# Mutating a minibinder against a phosphohistidine phosphatase

The target is a phosphohistidine phosphatase from Bacteroidota.

Target sequence: MPNLFIMRHGEAANHYEDFNRPLTIKGSIDVGRIGEELLQFDLNKTLIISSTSVRTRETTSILLEKLQAYEITVFFEDKGYLATAEVWFKYLEGINVKEFNTCIIVGHNPGISQLVKNITGETIYMTPATCVKVNLLINEWNEIFAGVGNVNQVCTP

Starting binder: MRRRLRNLEFIYVYPDPDNNEYLFRFYKFEREDDDDDDDDDDRARYKFVLVKEGEYQADSEEEALRAFLDEIKDYVDDPSDISVLPQEPPR

Predicted starting complex, target first:
Amino acid sequence: MPNLFIMRHGEAANHYEDFNRPLTIKGSIDVGRIGEELLQFDLNKTLIISSTSVRTRETTSILLEKLQAYEITVFFEDKGYLATAEVWFKYLEGINVKEFNTCIIVGHNPGISQLVKNITGETIYMTPATCVKVNLLINEWNEIFAGVGNVNQVCTP
Amino acid sequence: MRRRLRNLEFIYVYPDPDNNEYLFRFYKFEREDDDDDDDDDDRARYKFVLVKEGEYQADSEEEALRAFLDEIKDYVDDPSDISVLPQEPPR
């Protein structure tokens, strides 16, 4: 059964261009603590799908710095920037479960909160750096439209 | 219009100011796949790679960072886009 984590980027600073907003110092530390919490899970064969903004790239880099014991592949996806839940479903459907049985999405509200709600039926208020682990009752990623999930764990900094 | 990727290079700082010691680690996202197909923007694969690390005795983080930047200057692809990120010391 594939494992799904849905994560909001860390707290971001102001910038005159939204795409270029970096993490604050607090955001950086918070994401690091979430990365350490993720060590409780088996993350072999893990894919990260992240949008391409500064704050999501920095969030992804911090996760990987904490998870350096694992070989984790990253896709940076321009269409993930401020994406709707539908965009994220399309990326998830395309994953080969034999190559990646675990996926971590790093994205933005409101789209990632809507994705959690679409999969699980639960509304989770996702503050910066919140990571939601979702149980999926499916065997292949391409079943995610048909699959029913539930919230397994909510990790907050 | 495609956005140019930024912030692919990262310096992590792990300060121990009580002992005037600063650890730095320089990481990059590196593409695994050198064939860049413009028809498929969502296919680039990246790995996060430690390129260089160094420990410095210094009176301030700024002094130590300057020394580390000088040491790594030949490894840096884009000096204008390096993120410097604080982290808690490793265990």

Every structure and outcome here is a computed prediction rather than a laboratory measurement.

1. The first round combines D42I and A44G. The binder's D42 sits in a loop without steady target contact, while A44, on strand 3, only grazes the target's V74 and F75. The result is a large predicted gain, and this becomes the running best. I42 packs against target F19, T52, R57 and F76, and G44 makes a backbone hydrogen bond with F76. The binder's N-terminal loop also picks up hydrogen bonds to target N20. Isoleucine probably covers a partly hydrophobic patch while glycine lets the strands pair more closely, though their contributions cannot be separated here.

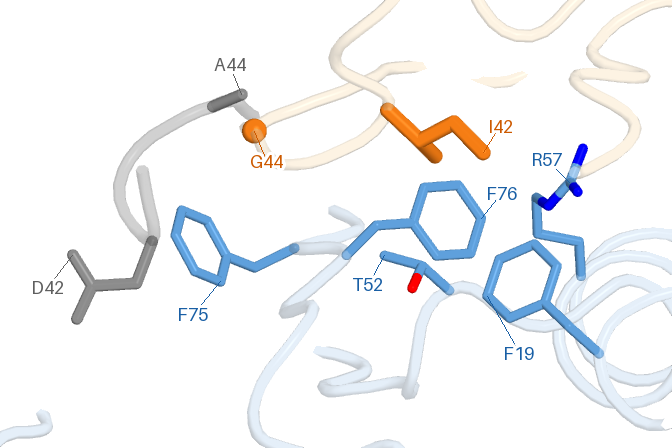
D42I and A44G near target F19, T52, R57, F75 and F76, with the old binder laid onto the new pose; old side chains are gray, new ones orange and target residues blue. Dashes in these pictures mark polar contacts in a single prediction; a bond that most other predictions lack is treated as absent in the text.

2. F48T replaces a strand 3 phenylalanine that lies against S61, L64 and E65 on a target helix. It is predicted to destabilize the complex, so F48 stays. Threonine reaches only L64, and the N-terminal hydrogen bonds to N20 are lost too. A short, branched side chain seems unable to cover the helix as the ring does.

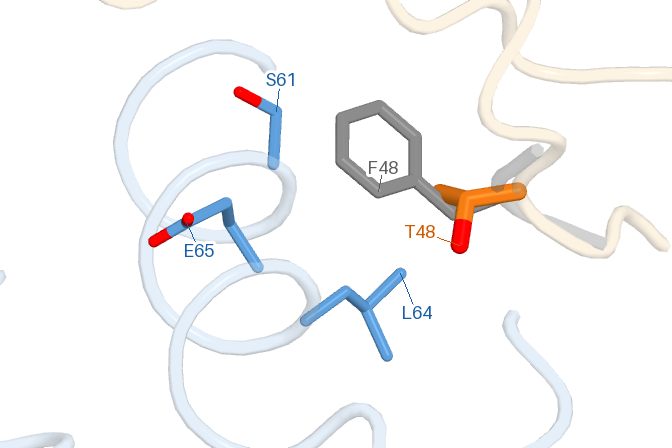
F48T beside target S61, L64 and E65.

3. Next come R4K and I42D, at loop positions where arginine rests on target F19 and isoleucine on F19, T52, R57 and F76. The predicted loss is large, and neither is kept. K4 finds no steady partner, and D42 merely brushes F76. Since G44 is still present, glycine alone may not account for the first round's gain. Exchanging hydrophobic packing for a carboxylate is the likely cost, although R4K may add to it.

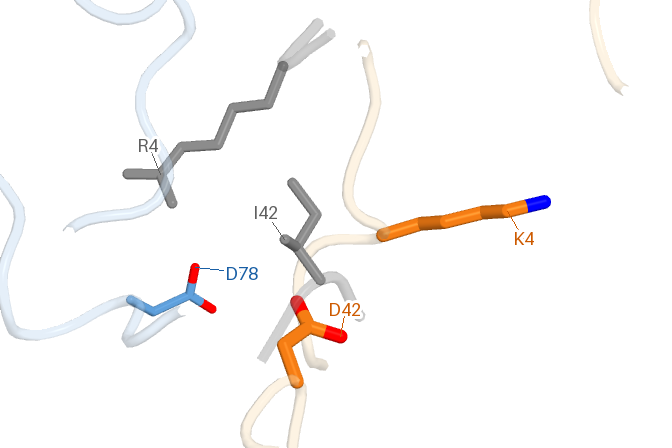
I42D and R4K with target D78, the old binder laid onto the new pose.

4. Y12Q and Y14M both alter strand 1. Y12 packs on the target's S61, I62 and E65 and hydrogen-bonds to S61 and the helix backbone, while Y14 packs on and hydrogen-bonds to E65. This variant is expected to be a much weaker binder and is dropped. It cannot be placed on the target with confidence, so there are no new contacts to interpret. One or both tyrosines probably anchor the interface by combining a broad ring with a hydroxyl.

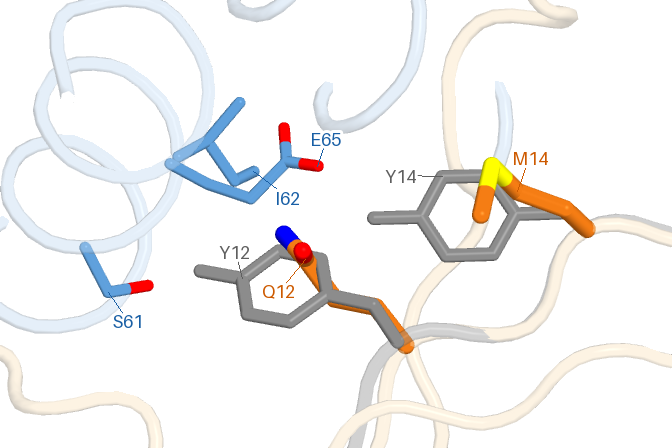
Y12Q and Y14M by target S61, I62 and E65, with the variant laid onto the earlier design's pose.

5. R43L changes a loop arginine that lies against target F75 and E77 and forms a salt bridge with the latter. The mutation is predicted to be harmful, leaving the running best unchanged. Leucine packs on target D78 instead, and the N-terminal loop lets go of N20. A purely hydrophobic side chain is plausibly a poor match for this acidic stretch.

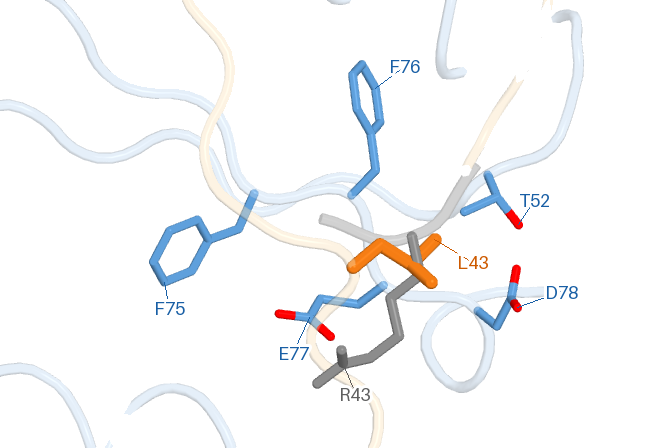
R43L among target T52, F75, F76, E77 and D78.

6. Q87S shortens a residue in the binder's C-terminal loop that hydrogen-bonds to target K66 and the backbone of S28. The prediction is essentially unchanged, and Q87 is retained. Serine makes no steady contact, suggesting that the glutamine's bonds contribute little, perhaps because water can replace them. The N-terminal bonds to N20 vanish here too, so their loss alone is a doubtful explanation for other outcomes.

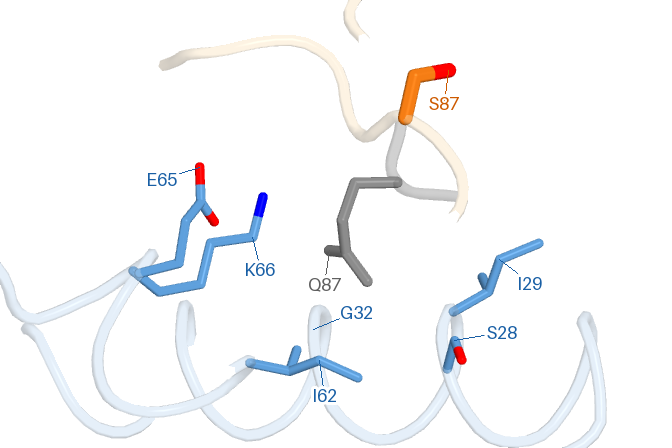
Q87S with target S28, I29, G32, I62, E65 and K66.

7. This round pairs Y46F with E88N. On strand 3, Y46 packs against target F76 and bonds backbone to backbone with V74; E88, in the C-terminal loop, touches target I29 and forms a salt bridge with R33. Together they bring a large predicted loss and are set aside. F46 preserves the tyrosine's contacts, whereas N88 only skims target I29 and K66. The missing salt bridge is the more visible explanation, but a role for the tyrosine hydroxyl cannot be excluded.

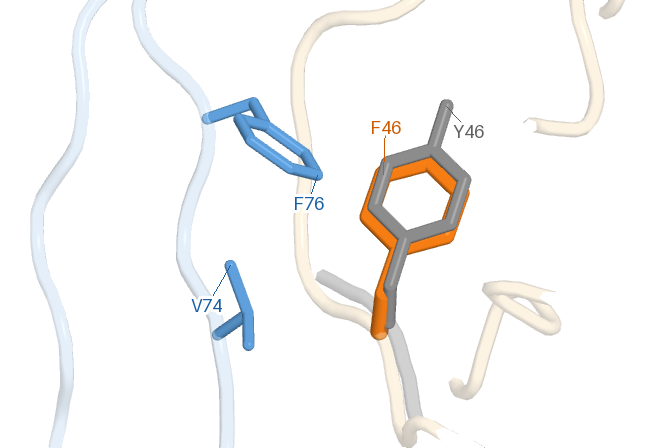
Y46F next to target V74 and F76.

8. R45L is tried with Q87H. R45, on strand 3, packs on target T73 and F100 and pairs with E99, while Q87 has its bonds to S28 and K66. The combination is predicted to be harmless but offers no advantage, so it is not adopted. L45 settles on target F75, and H87 touches L23 and hydrogen-bonds to E58. Either the new contacts compensate for the old, or neither set matters much.

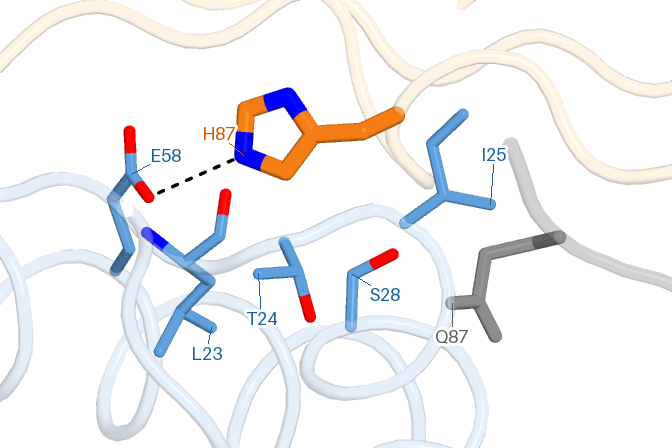
Q87H near target L23, T24, I25, S28 and E58, with the old binder laid onto the new pose.

9. L5K puts a charge in the N-terminal loop, where leucine packs on target N20 and uses its backbone to hydrogen-bond with N20 and R57. Here there is a predicted gain, and K5 joins the running best. Lysine makes the same contacts. Elsewhere, binder F10 adds packing on R57, while R43 slips away from F75 and E77. These shifts do not clearly explain the improvement, though lysine may suit the polar surroundings better.

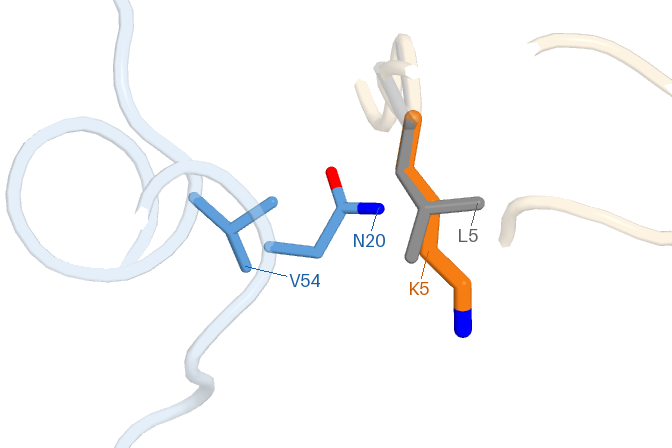
L5K beside target N20 and V54.

10. R6F and E32Q fall in two binder loops, with R6 just brushing target R57 and E32 lacking any steady contact. The predicted effect is negligible, and the running best stands. F6 packs on target F19, Q32 remains unengaged, and binder F10 loses its contact with R57. Adding an aromatic contact in this apparently mobile loop seems insufficient to improve the whole interface.

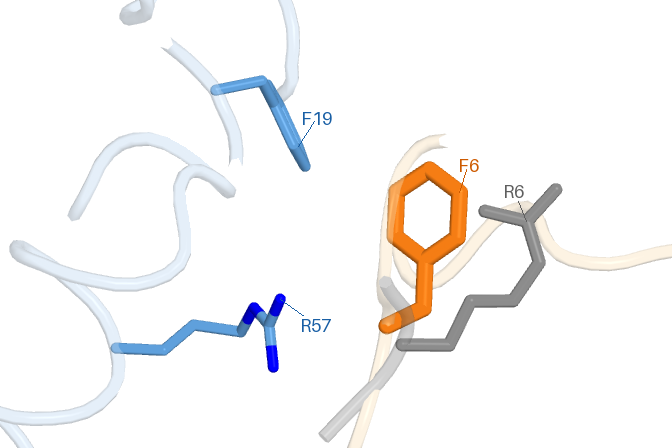
R6F with target F19 and R57.

11. Y27H accompanies P86L. The strand 2 tyrosine lies against target E65 and Q68 and hydrogen-bonds to Q68; the strand 4 proline packs on target I25 and S28, with a backbone bond to S28. Predicted binding stays about level, and neither is carried forward. H27 keeps only the E65 contact, while L86 retains the I25 packing and the backbone bond. Both positions appear tolerant, unless opposing effects cancel.

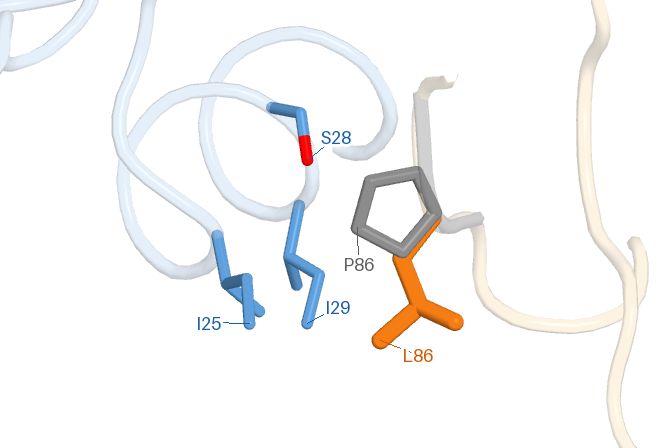
P86L against target I25, S28 and I29.

12. Y14R and R25N change two partners of the target's E65: Y14 hydrogen-bonds to it from strand 1, and R25 forms a salt bridge from strand 2. The pair is predicted to destabilize the complex and is discarded. R14 hardly reaches the glutamate and N25 has no steady contact, while binder P86 and Q87 lose their bonds to S28. Moving the positive charge apparently fails to reproduce the geometry that holds E65.

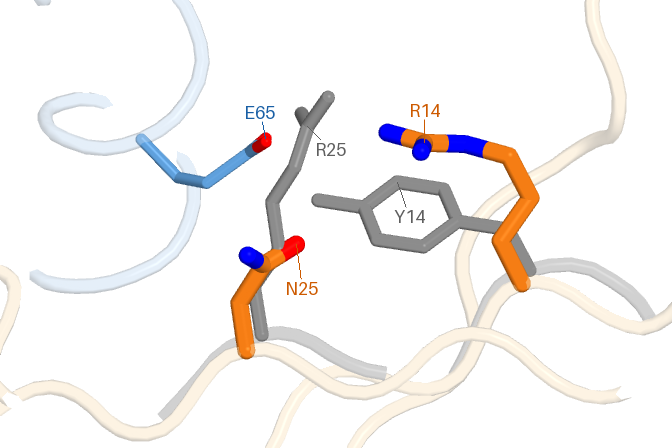
Y14R and R25N around target E65.

13. Now F29Y is combined with Y46V. F29, on strand 2, nestles among target T60, S61, L64, V74 and F76, and Y46 packs on F76 while pairing with the V74 backbone. The model predicts a loss, so both original residues remain. Y29 gains a hydrogen bond to the S61 backbone but loses T60 and V74; V46 keeps the strand pairing and packs on V74 and F76. The added hydroxyl may fit this largely hydrophobic site poorly, or valine may be an inadequate substitute for the ring.

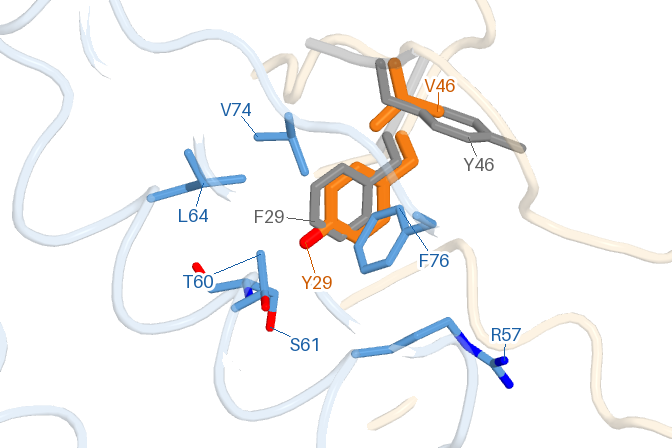
F29Y and Y46V amid target R57, T60, S61, L64, V74 and F76.

14. Y46L and L85Y replace the tyrosine at target V74 and F76 and a strand 4 leucine that packs on target E58 and I62. A much weaker binder is expected, and the running best is unchanged. L46 maintains the backbone bond and F76 contact. Y85 touches and hydrogen-bonds to E58 but gives up I62, possibly a poor exchange of hydrophobic packing for a polar bond. However, Y46 has now been replaced in several unfavorable pairs, so it may matter more than its contacts reveal.

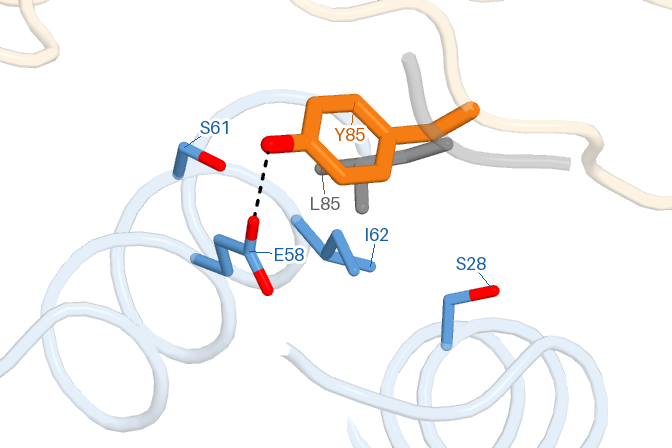
L85Y near target S28, E58, S61 and I62.

15. S83F enlarges a strand 4 serine that sits against target E58 and hydrogen-bonds to it. On its own, this mutation produces a large predicted loss, and serine stays. Phenylalanine packs on target V54 and E58 but cannot supply the hydrogen bond. It probably crowds the carboxylate while depriving it of a polar partner.

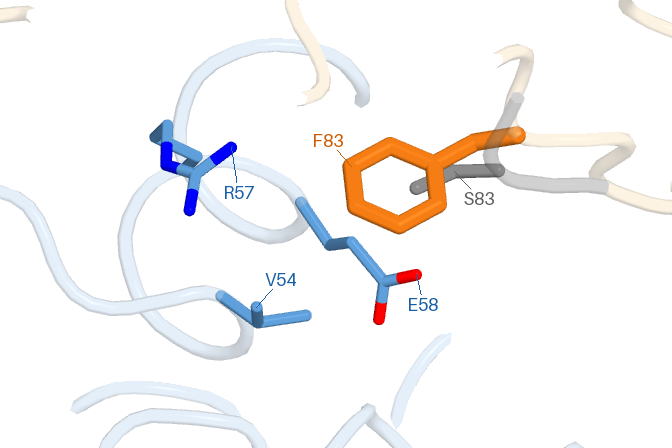
S83F beside target V54, R57 and E58.

16. N7W is paired with Y27H. In the N-terminal loop, N7 makes a backbone hydrogen bond to target R57, while Y27 contacts E65 and Q68. These mutations are predicted to be harmful and are not kept. W7 retains the backbone bond and packs on target N20 and V54, but binder R3 and K5 detach from N20; H27 again touches only E65. Because Y27H was tolerated alongside P86L, suspicion falls on the tryptophan, whose bulk may displace the loop.

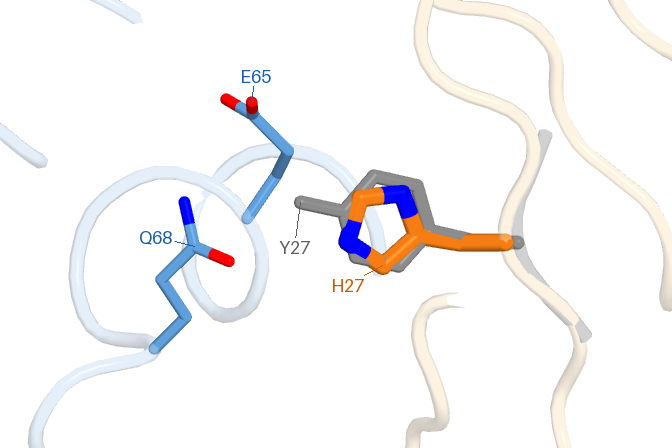
Y27H with target E65 and Q68.

17. R43S comes with P86I. In the running best, R43 only grazes target T52, F76, E77 and D78, while P86 packs on I25 and S28 and makes a backbone bond to S28. The pair is predicted to stabilize the complex and becomes the running best. S43 hydrogen-bonds to the D78 backbone, I86 keeps the I25 packing and S28 bond, and binder R6 and N7 gain contacts with R57 and V54, respectively. Serine may offer a close polar fit that the earlier leucine could not, though isoleucine could equally contribute.

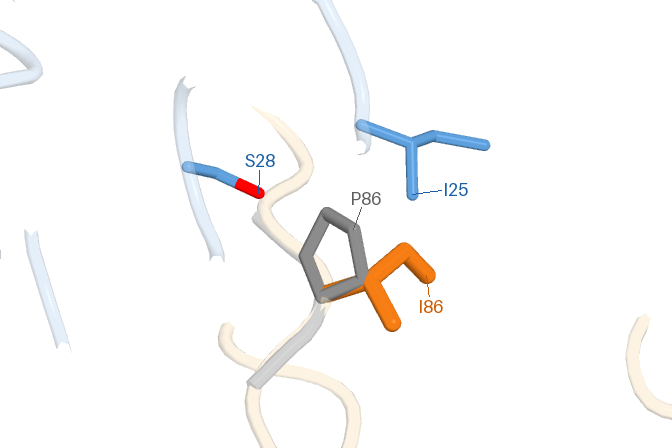
P86I against target I25 and S28.

The best design overall carries L5K, D42I, R43S, A44G and P86I, and is expected to be a much stronger binder than the starting one.

Final binder: MRRRKRNLEFIYVYPDPDNNEYLFRFYKFEREDDDDDDDDDISGRYKFVLVKEGEYQADSEEEALRAFLDEIKDYVDDPSDISVLIQEPPR

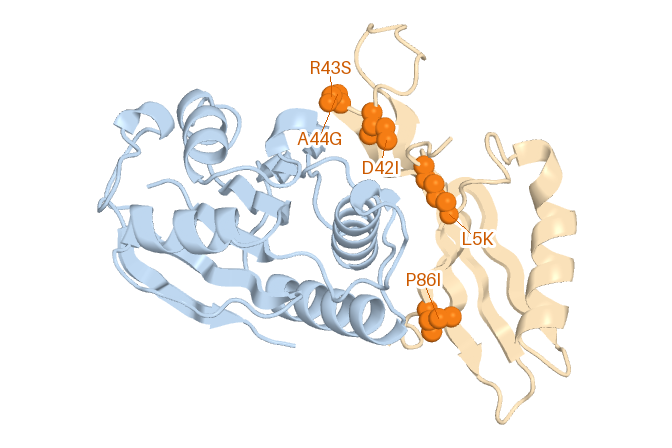
The whole final complex, with the target pale blue, the binder pale orange and the side chains that differ from the start as orange spheres.

For this target, the predictions favor aromatic coverage of the helix around S61, L64 and E65, supplied by binder Y12, F29 and F48, with Y14 and R25 as polar partners for E65. Beside that helix, they favor hydrophobic I42 against target T52, R57 and F76, followed by small S43 and G44 bonding to the target backbone. Binder Y46 continues the strand pairing and is best preserved, although it was never changed alone.

Around target E58, the preference is for a small hydrogen-bonding side chain at binder position 83, with leucine at 85 reaching I62. Binder E88 appears worth keeping opposite target R33, and lysine is favored over leucine at binder position 5. Positions 6, 27, 45, 86 and 87 seem more permissive.

The predictions argue against shrinking the binder's central aromatics, returning aspartate to 42, putting leucine at 43, or placing a bulky ring at 83 and probably at 7 or 85. Where mutations were tested only in pairs, these preferences remain tentative.